# Shaping a minibinder against an ABC transporter

Target sequence, from an ABC transporter: MNTTTARPDIWCEDLVRIYSTEGVEVQALQGLNLVVDPGDVVALVGASGSGKSTLLNILSGLDRPTGGRARVAGVDLMAMSRAQRVDYQRSVVGFVWQQTSRNLLPFLTAADNVALPMVISGRTGRGARAAELLDLLGVADCADRRPAQLSGGQQQRVAIATALANAPSVLLADEPTGELDDAASEQVLGAMRSAAEELGTTVLVVTHDPTVSDHVRRTVQIRDGRTSTEVLRQTVVDADGVERTVAREYTVIDRAGRIQLPRAHVDELGLRDRVRIEKESSHVQVWPDDETHGTGDDAHGPDEERPGTVGEERR

Starting binder sequence: MDKDIEKIAKVLKKFLKKQKKKEDKIKVTLELSSGKEVKFEIKKDNLTIRDDEDIVVFPHFDPFII

Predicted structure:
Amino acid sequence: MNTTTARPDIWCEDLVRIYSTEGVEVQALQGLNLVVDPGDVVALVGASGSGKSTLLNILSGLDRPTGGRARVAGVDLMAMSRAQRVDYQRSVVGFVWQQTSRNLLPFLTAADNVALPMVISGRTGRGARAAELLDLLGVADCADRRPAQLSGGQQQRVAIATALANAPSVLLADEPTGELDDAASEQVLGAMRSAAEELGTTVLVVTHDPTVSDHVRRTVQIRDGRTSTEVLRQTVVDADGVERTVAREYTVIDRAGRIQLPRAHVDELGLRDRVRIEKESSHVQVWPDDETHGTGDDAHGPDEERPGTVGEERR
Amino acid sequence: MDKDIEKIAKVLKKFLKKQKKKEDKIKVTLELSSGKEVKFEIKKDNLTIRDDEDIVVFPHFDPFII
């Protein structure tokens, strides 16, 4: 995998988060590595307990890592004072929650919800900016309505506009389509792509729903507090001039050379405890520890015995 | 811009400044131009904003990660 650009918008290196409760330690992040380039739209996909929410809490400034390093839009998350964290949360990152009731104030119109962060930050031109953002996200006709008058998909697109009001470098979203049907989900994910395309915003969507990966160019899988696989989507043009998307999957390797083999492969091959590694000229083979592949089933090679071939003994 | 939004922003700014003192309970009631009353309450890290129909709770006092 090609490494980072000169200046990624999200950079995590060996990130660790350990929770201690009543003497029990849980490592929610176990050396997580992640690089997101400016303007990318990335889905981080993981099951419950994988560390995805922990990572998002750290990147949003709601929690501090136990170890490692994290930088977002040039801001070192390990070194923020309380005042710097408030400024970071107000101006550097925007956030969208899964539950639509957490994103919008119910007694304000859509336009006023979008304007509120700008009033707090003291920005001018708030009405024009709110209208521009609502138009970009396909909800301009919702401007004078309150959240109760909007569908869940419209609420989330207004929430995205609200999160973009102060022109953050990075938009973080926690399960932003988790309460929506497929059609509304497509519109919300399309709005996030529009933010990246039109505003240059870097977008990270955290979800347990792998179908979100169909809507982004890059998917990163998180498992056991680490990144494990990555899917890159690329538009290619076929012989007829028609564009189509091709997806390529990679297993991520960290700086210590650690990889997480796909769980399905581990289970199907019965890999546990230890494996044998055999290096070839351009790749590495991974074998079960039961010597069956090294001795063959009953096949005979040039050097392997056959009854007639091994007629000499002591020899 | 609606004057209600400026009133709400003023209350939120005040709460942000007071968070440094970590007061256990702070309550503010605001009347909107419609006559509707909106109650803001901070208890430790939570901000609750409510009226007669709806309640919104922001854990860790980050109503829009501000």

All structures and binding effects described here are computed predictions, not measurements.

## The first helix and the C-terminal loop

Round 1. Should D54H+D62P go into affinity maturation?

Prediction: Yes; the pair seems to boost binding and becomes the current lead. On binder strand 4, His54 meets target Pro106 as aspartate does. In the binder's C-terminal loop, Asp62 only grazes target Gln89, whereas Pro62 rests against target Val86. Binder His60 and Phe64 also reach target Trp97. Proline may stiffen the loop helpfully, though neither change is tested alone.

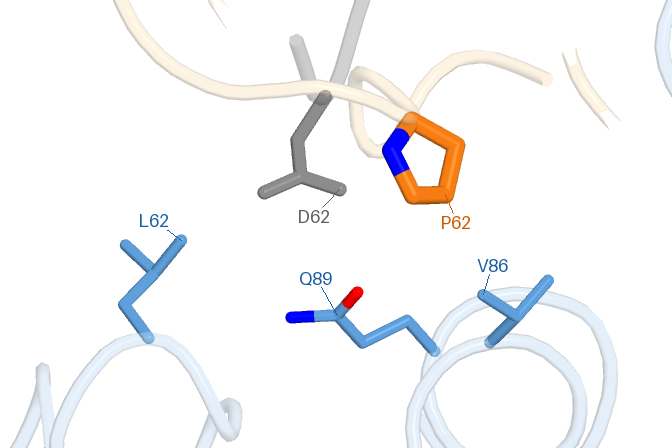
D62P near target Leu62, Val86 and Gln89, with the old side chain gray, the new one orange and target residues blue. Throughout, dashed lines are the polar contacts of just the one model drawn; the text follows the consensus of the predictions, so the two can differ.

Round 2. Would I5W+E6F be considered affinity-maturing?

Prediction: No, it sharply erodes affinity. In the binder's first helix, Ile5 lies against target Asp112, Ala115, Leu116 and Val119. Tryptophan keeps these partners, but binder Ile8 loses target Leu108 and Leu116, suggesting crowding. E6F also removes a salt bridge to target Arg126.

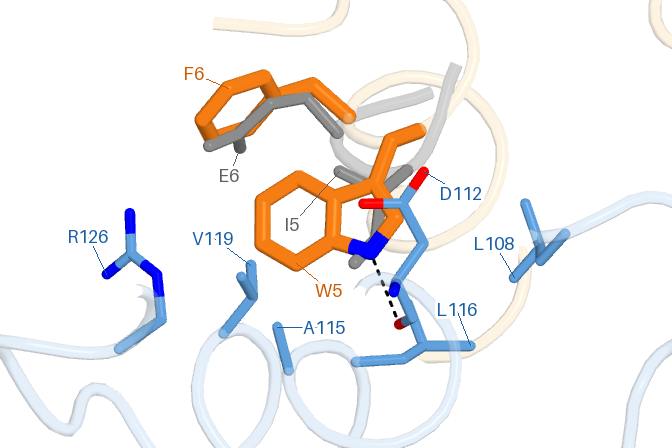
I5W+E6F with target Asp112, Leu116, Val119 and Arg126.

Round 3. How does the I5E+F64L variant bind compared with the current lead?

Prediction: It binds more weakly. Binder Glu5 loses target Val119 and brings negative charge beside target Asp112, a likely repulsion. In the binder's loop, Leu64 retains phenylalanine's partners, so suspicion falls mainly on the glutamate.

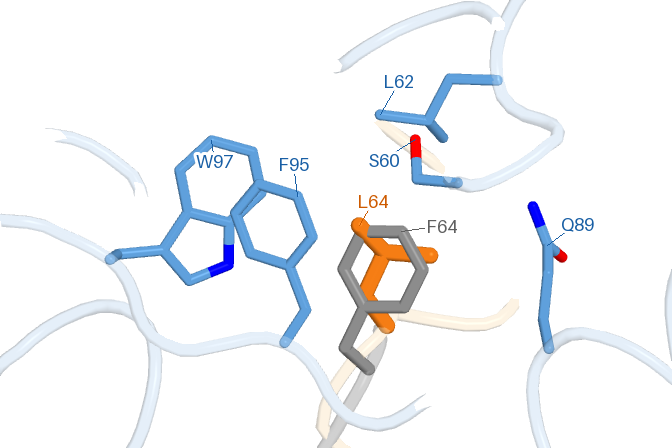
F64L with target Ser60, Leu62, Gln89, Phe95 and Trp97.

Round 4. Any binding penalty from K13Y+L16D?

Prediction: Yes, a penalty. On the binder helix, Lys13 hydrogen-bonds to the backbone of target Val119 and leans on Ile120; tyrosine finds no lasting partner. Binder Asp16 replaces a loosely engaged leucine and forms a salt bridge with target Arg90, apparently too little compensation.

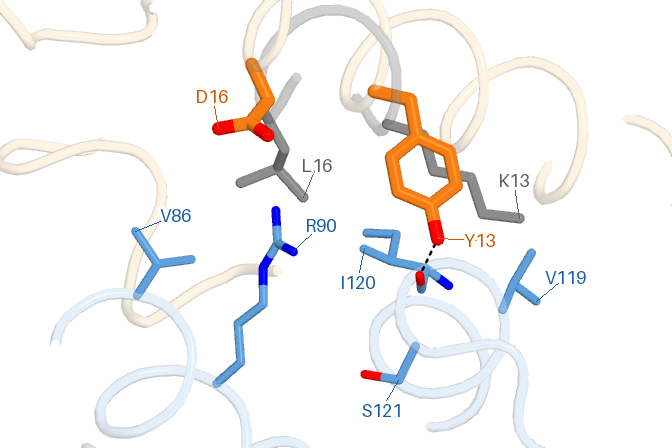
K13Y+L16D with target Val86, Arg90, Val119 and Ile120.

Round 5. If we swap in D2S+I5V, does the binder hold onto the target any differently?

Prediction: Yes, it holds on better, and both changes are kept. Near the binder's N-terminus, Ser2 removes a negative charge beside target Asp112, plausibly easing repulsion. The smaller Val5 gives up target Ala115 but still covers Asp112, Leu116 and Val119. Binder Ile66 gains a backbone hydrogen bond to target Arg90.

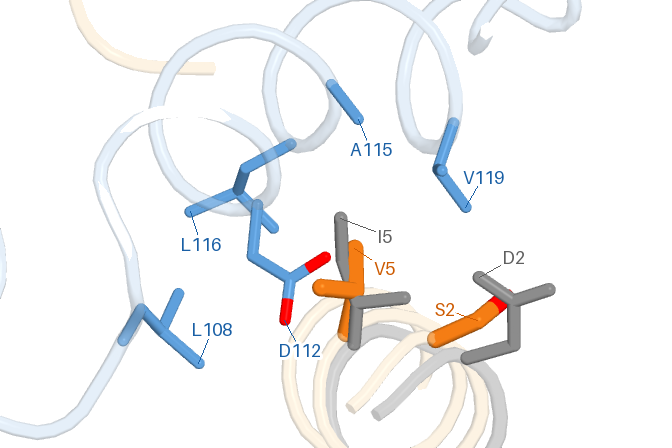
D2S+I5V with target Asp112, Ala115, Leu116 and Val119.

Round 6. Does A9W+K13V make the binder bind better?

Prediction: No, it binds far worse. In the current lead, helix residue Ala9 sits against target Val119, whose backbone bonds to binder Lys13. Tryptophan may be too bulky, and valine's side chain cannot make that bond. The variant cannot be placed reliably, so both explanations are tentative.

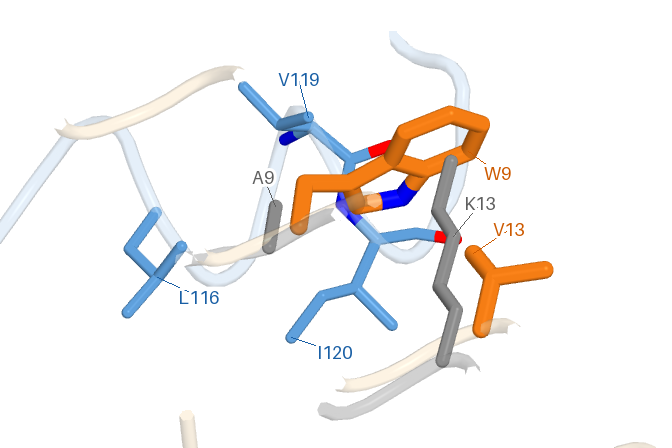
A9W+K13V with target Leu116, Val119 and Ile120.

## Around the binder's tail

Round 7. Should P62Y+I65S go into affinity maturation?

Prediction: No; it seems to undermine binding. Binder Tyr62 touches target Gln89 in place of Val86. Binder Ile65 nestles against target Asn103 and Leu105, while the small, polar serine makes only glancing contacts. Binder Phe64 also loses target Trp97, consistent with a less well seated loop.

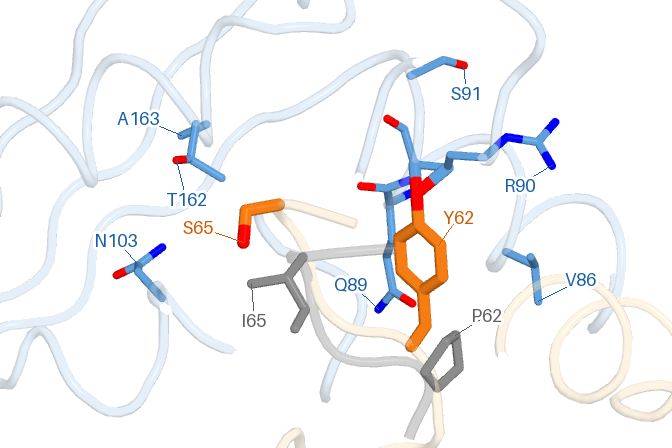
P62Y+I65S with target Val86, Gln89 and Asn103.

Round 8. Would E6F+F64T be considered affinity-maturing?

Prediction: No, affinity stays roughly flat, and the current lead stands. Binder Phe6 trades the salt bridge for packing against target Val119 and Arg126. Binder Thr64 keeps target Phe95 and Trp97 but loses Ser60, Leu62 and Gln89. Both changes may be mild, or they may cancel. This hints that Trp5 is the main problem in round 2.

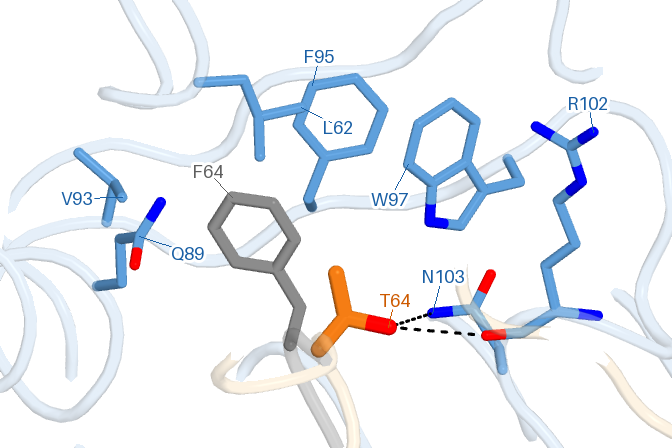
F64T with target Leu62, Gln89, Phe95 and Trp97.

Round 9. How does the I8D+F64Y variant bind compared with the current lead?

Prediction: It binds much more weakly, with no dependable bound arrangement. Binder helix residue Ile8 normally meets target Phe107, Leu108 and Leu116, a greasy patch where burying aspartate is probably costly. The added hydroxyl of binder Tyr64 may contribute too.

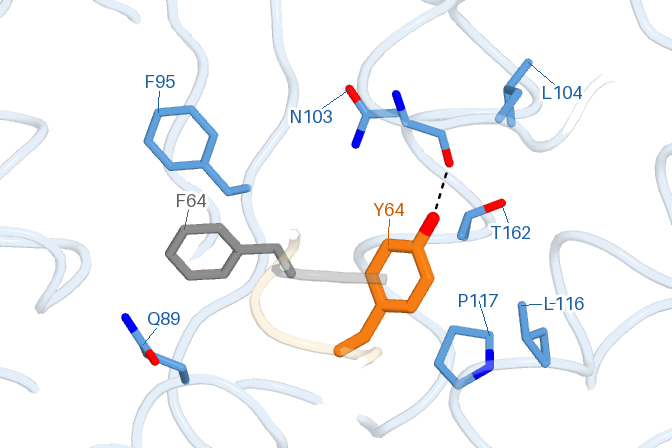
F64Y with target Gln89, Phe95, Leu116 and Pro117.

## The strands and the helix face

Round 10. Any binding penalty from L32A+V38P?

Prediction: Yes, a heavy one. Binder Leu32 and Val38, on strands 1 and 2, both touch target Phe107 in the current lead. Alanine offers less surface, and proline tends to break strand hydrogen bonding, so the fold itself may suffer. The modelled complex is too uncertain to tell.

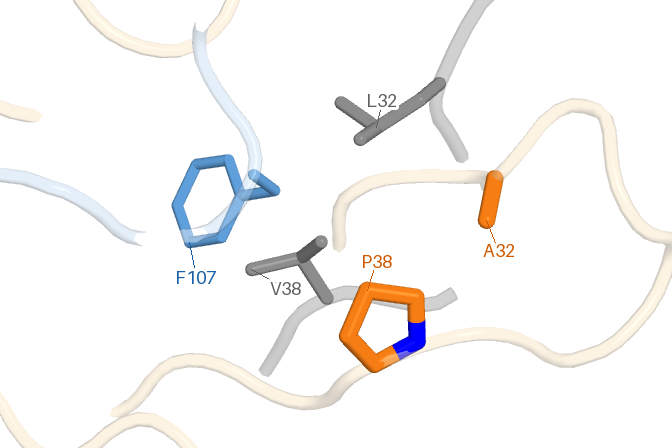
L32A+V38P with target Phe107.

Round 11. If we swap in V5N+I65V, does the binder hold on any differently?

Prediction: Yes, its hold weakens. Binder Asn5 hydrogen-bonds to the backbone of target Asp112 but loses Val119. In the loop, the shorter Val65 no longer reaches target Leu105. Lost nonpolar contact at either site could outweigh the new bond.

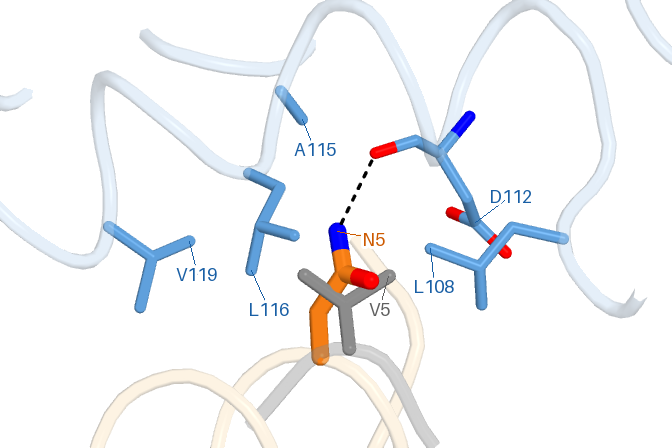
V5N with target Asp112, Leu116 and Val119.

Round 12. Does S2N+A9W make the binder bind better?

Prediction: No, it binds far worse. Binder Asn2, like serine, merely brushes target Asp112. Binder Trp9 covers target Val119 and Ile120, while binder Lys13 loses both. Both variants carrying Trp9 fare badly, suggesting that this helix position needs a small residue.

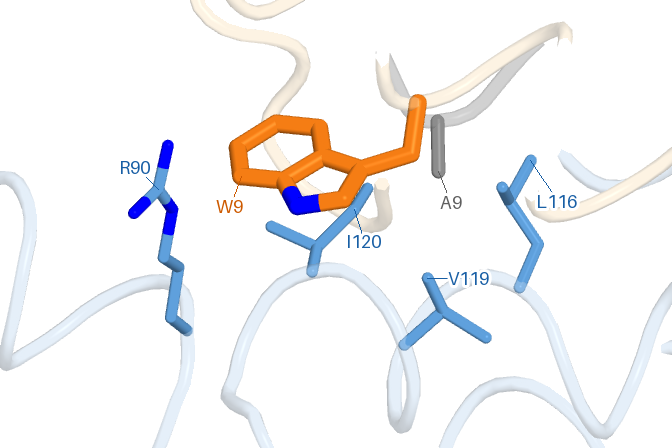
A9W with target Leu116, Val119 and Ile120.

## Strands 3 and 4 and the loops

Round 13. Should D51Y+H54I go into affinity maturation?

Prediction: Optional; binding seems largely unaffected, and the pair is not kept. On binder strand 3, Tyr51 engages target Phe107, which aspartate only skims. Binder Ile54 meets target Pro106 just as histidine does. The added contact brings no evident benefit.

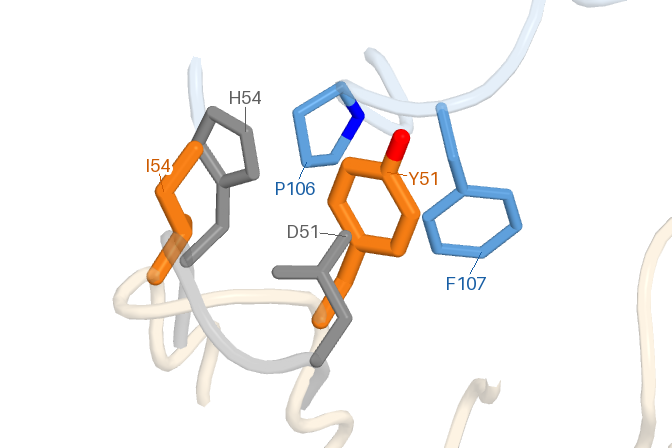
D51Y+H54I with target Pro106 and Phe107.

Round 14. Would V56L+P63F be considered affinity-maturing?

Prediction: Yes, it matures affinity and becomes the current lead. On binder strand 4, Leu56 keeps valine's contact with target Pro106. Binder Pro63 has no stable partner, but Phe63 settles among target Ser60, Leu62, Gln89, Phe95 and Trp97. Binder Phe64 cedes target Leu62 and Gln89, and binder Pro59 loses target Arg102. A second ring on this partly aromatic patch plausibly explains the gain, although Leu56 may share the credit.

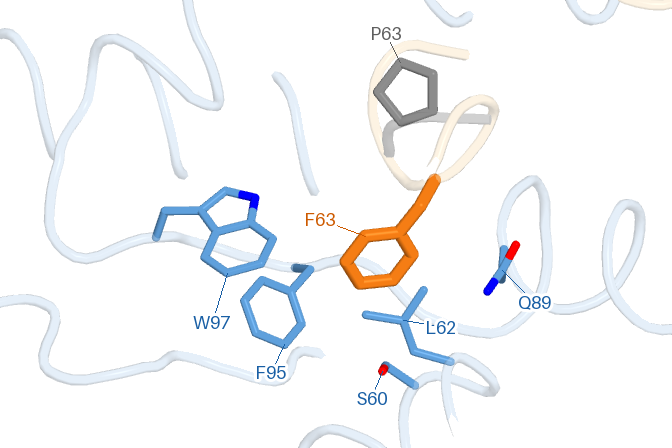
P63F with target Ser60, Leu62, Gln89, Phe95 and Trp97.

Round 15. How does the K25H+D51T variant bind compared with the current lead?

Prediction: It binds about equally and is not carried forward. Binder loop position 25 makes no persistent target contact as lysine or histidine. Binder Thr51 lies against target Phe107, as tyrosine does in round 13, again without apparent gain.

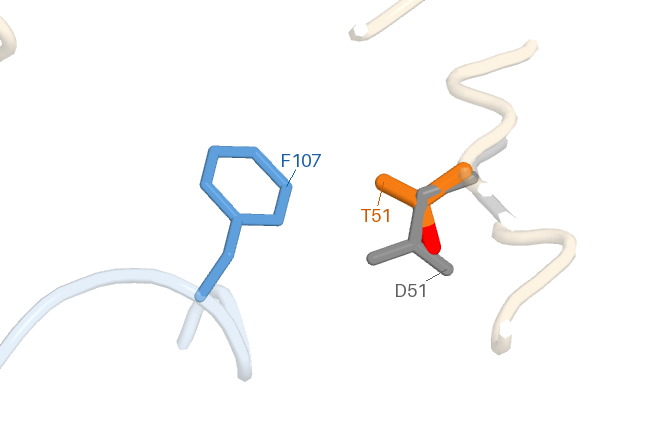
D51T with target Phe107.

## The whole interface

The best design comes from round 14. It carries D2S+I5V+D54H+V56L+D62P+P63F and is predicted to bind far better than the starting binder.

Final sequence: MSKDVEKIAKVLKKFLKKQKKKEDKIKVTLELSSGKEVKFEIKKDNLTIRDDEHILVFPHFPFFII

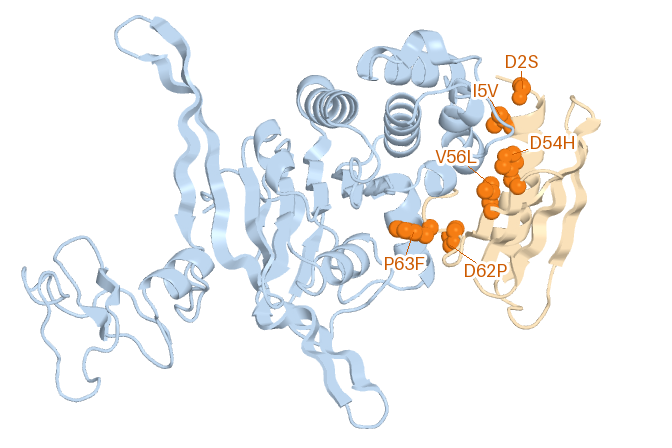
The final complex, with the target pale blue, the binder pale orange and side chains that differ from the start as orange spheres.

Because the changes come in pairs, preferences at single positions are inferences. Along the target surface from Phe107 to Ile120, the predictions favor a binder helix with compact, nonpolar Val5, hydrophobic Ile8, small Ala9 and hydrogen-bonding Lys13, preceded by uncharged Ser2. On the strands, they favor hydrophobic Leu32, Val38 and Ile49 around target Phe107, with His54 and Leu56 against target Pro106. In the C-terminal loop, they favor Pro62 beside target Val86, aromatic Phe63 alongside Phe64 at the target's Phe95 and Trp97 patch, and isoleucine at 65.

The predictions argue against negative charge near target Asp112 or at binder position 8, tryptophan at binder positions 5 or 9, replacing Lys13, shrinking Ile65, and disrupting the strands that cradle target Phe107.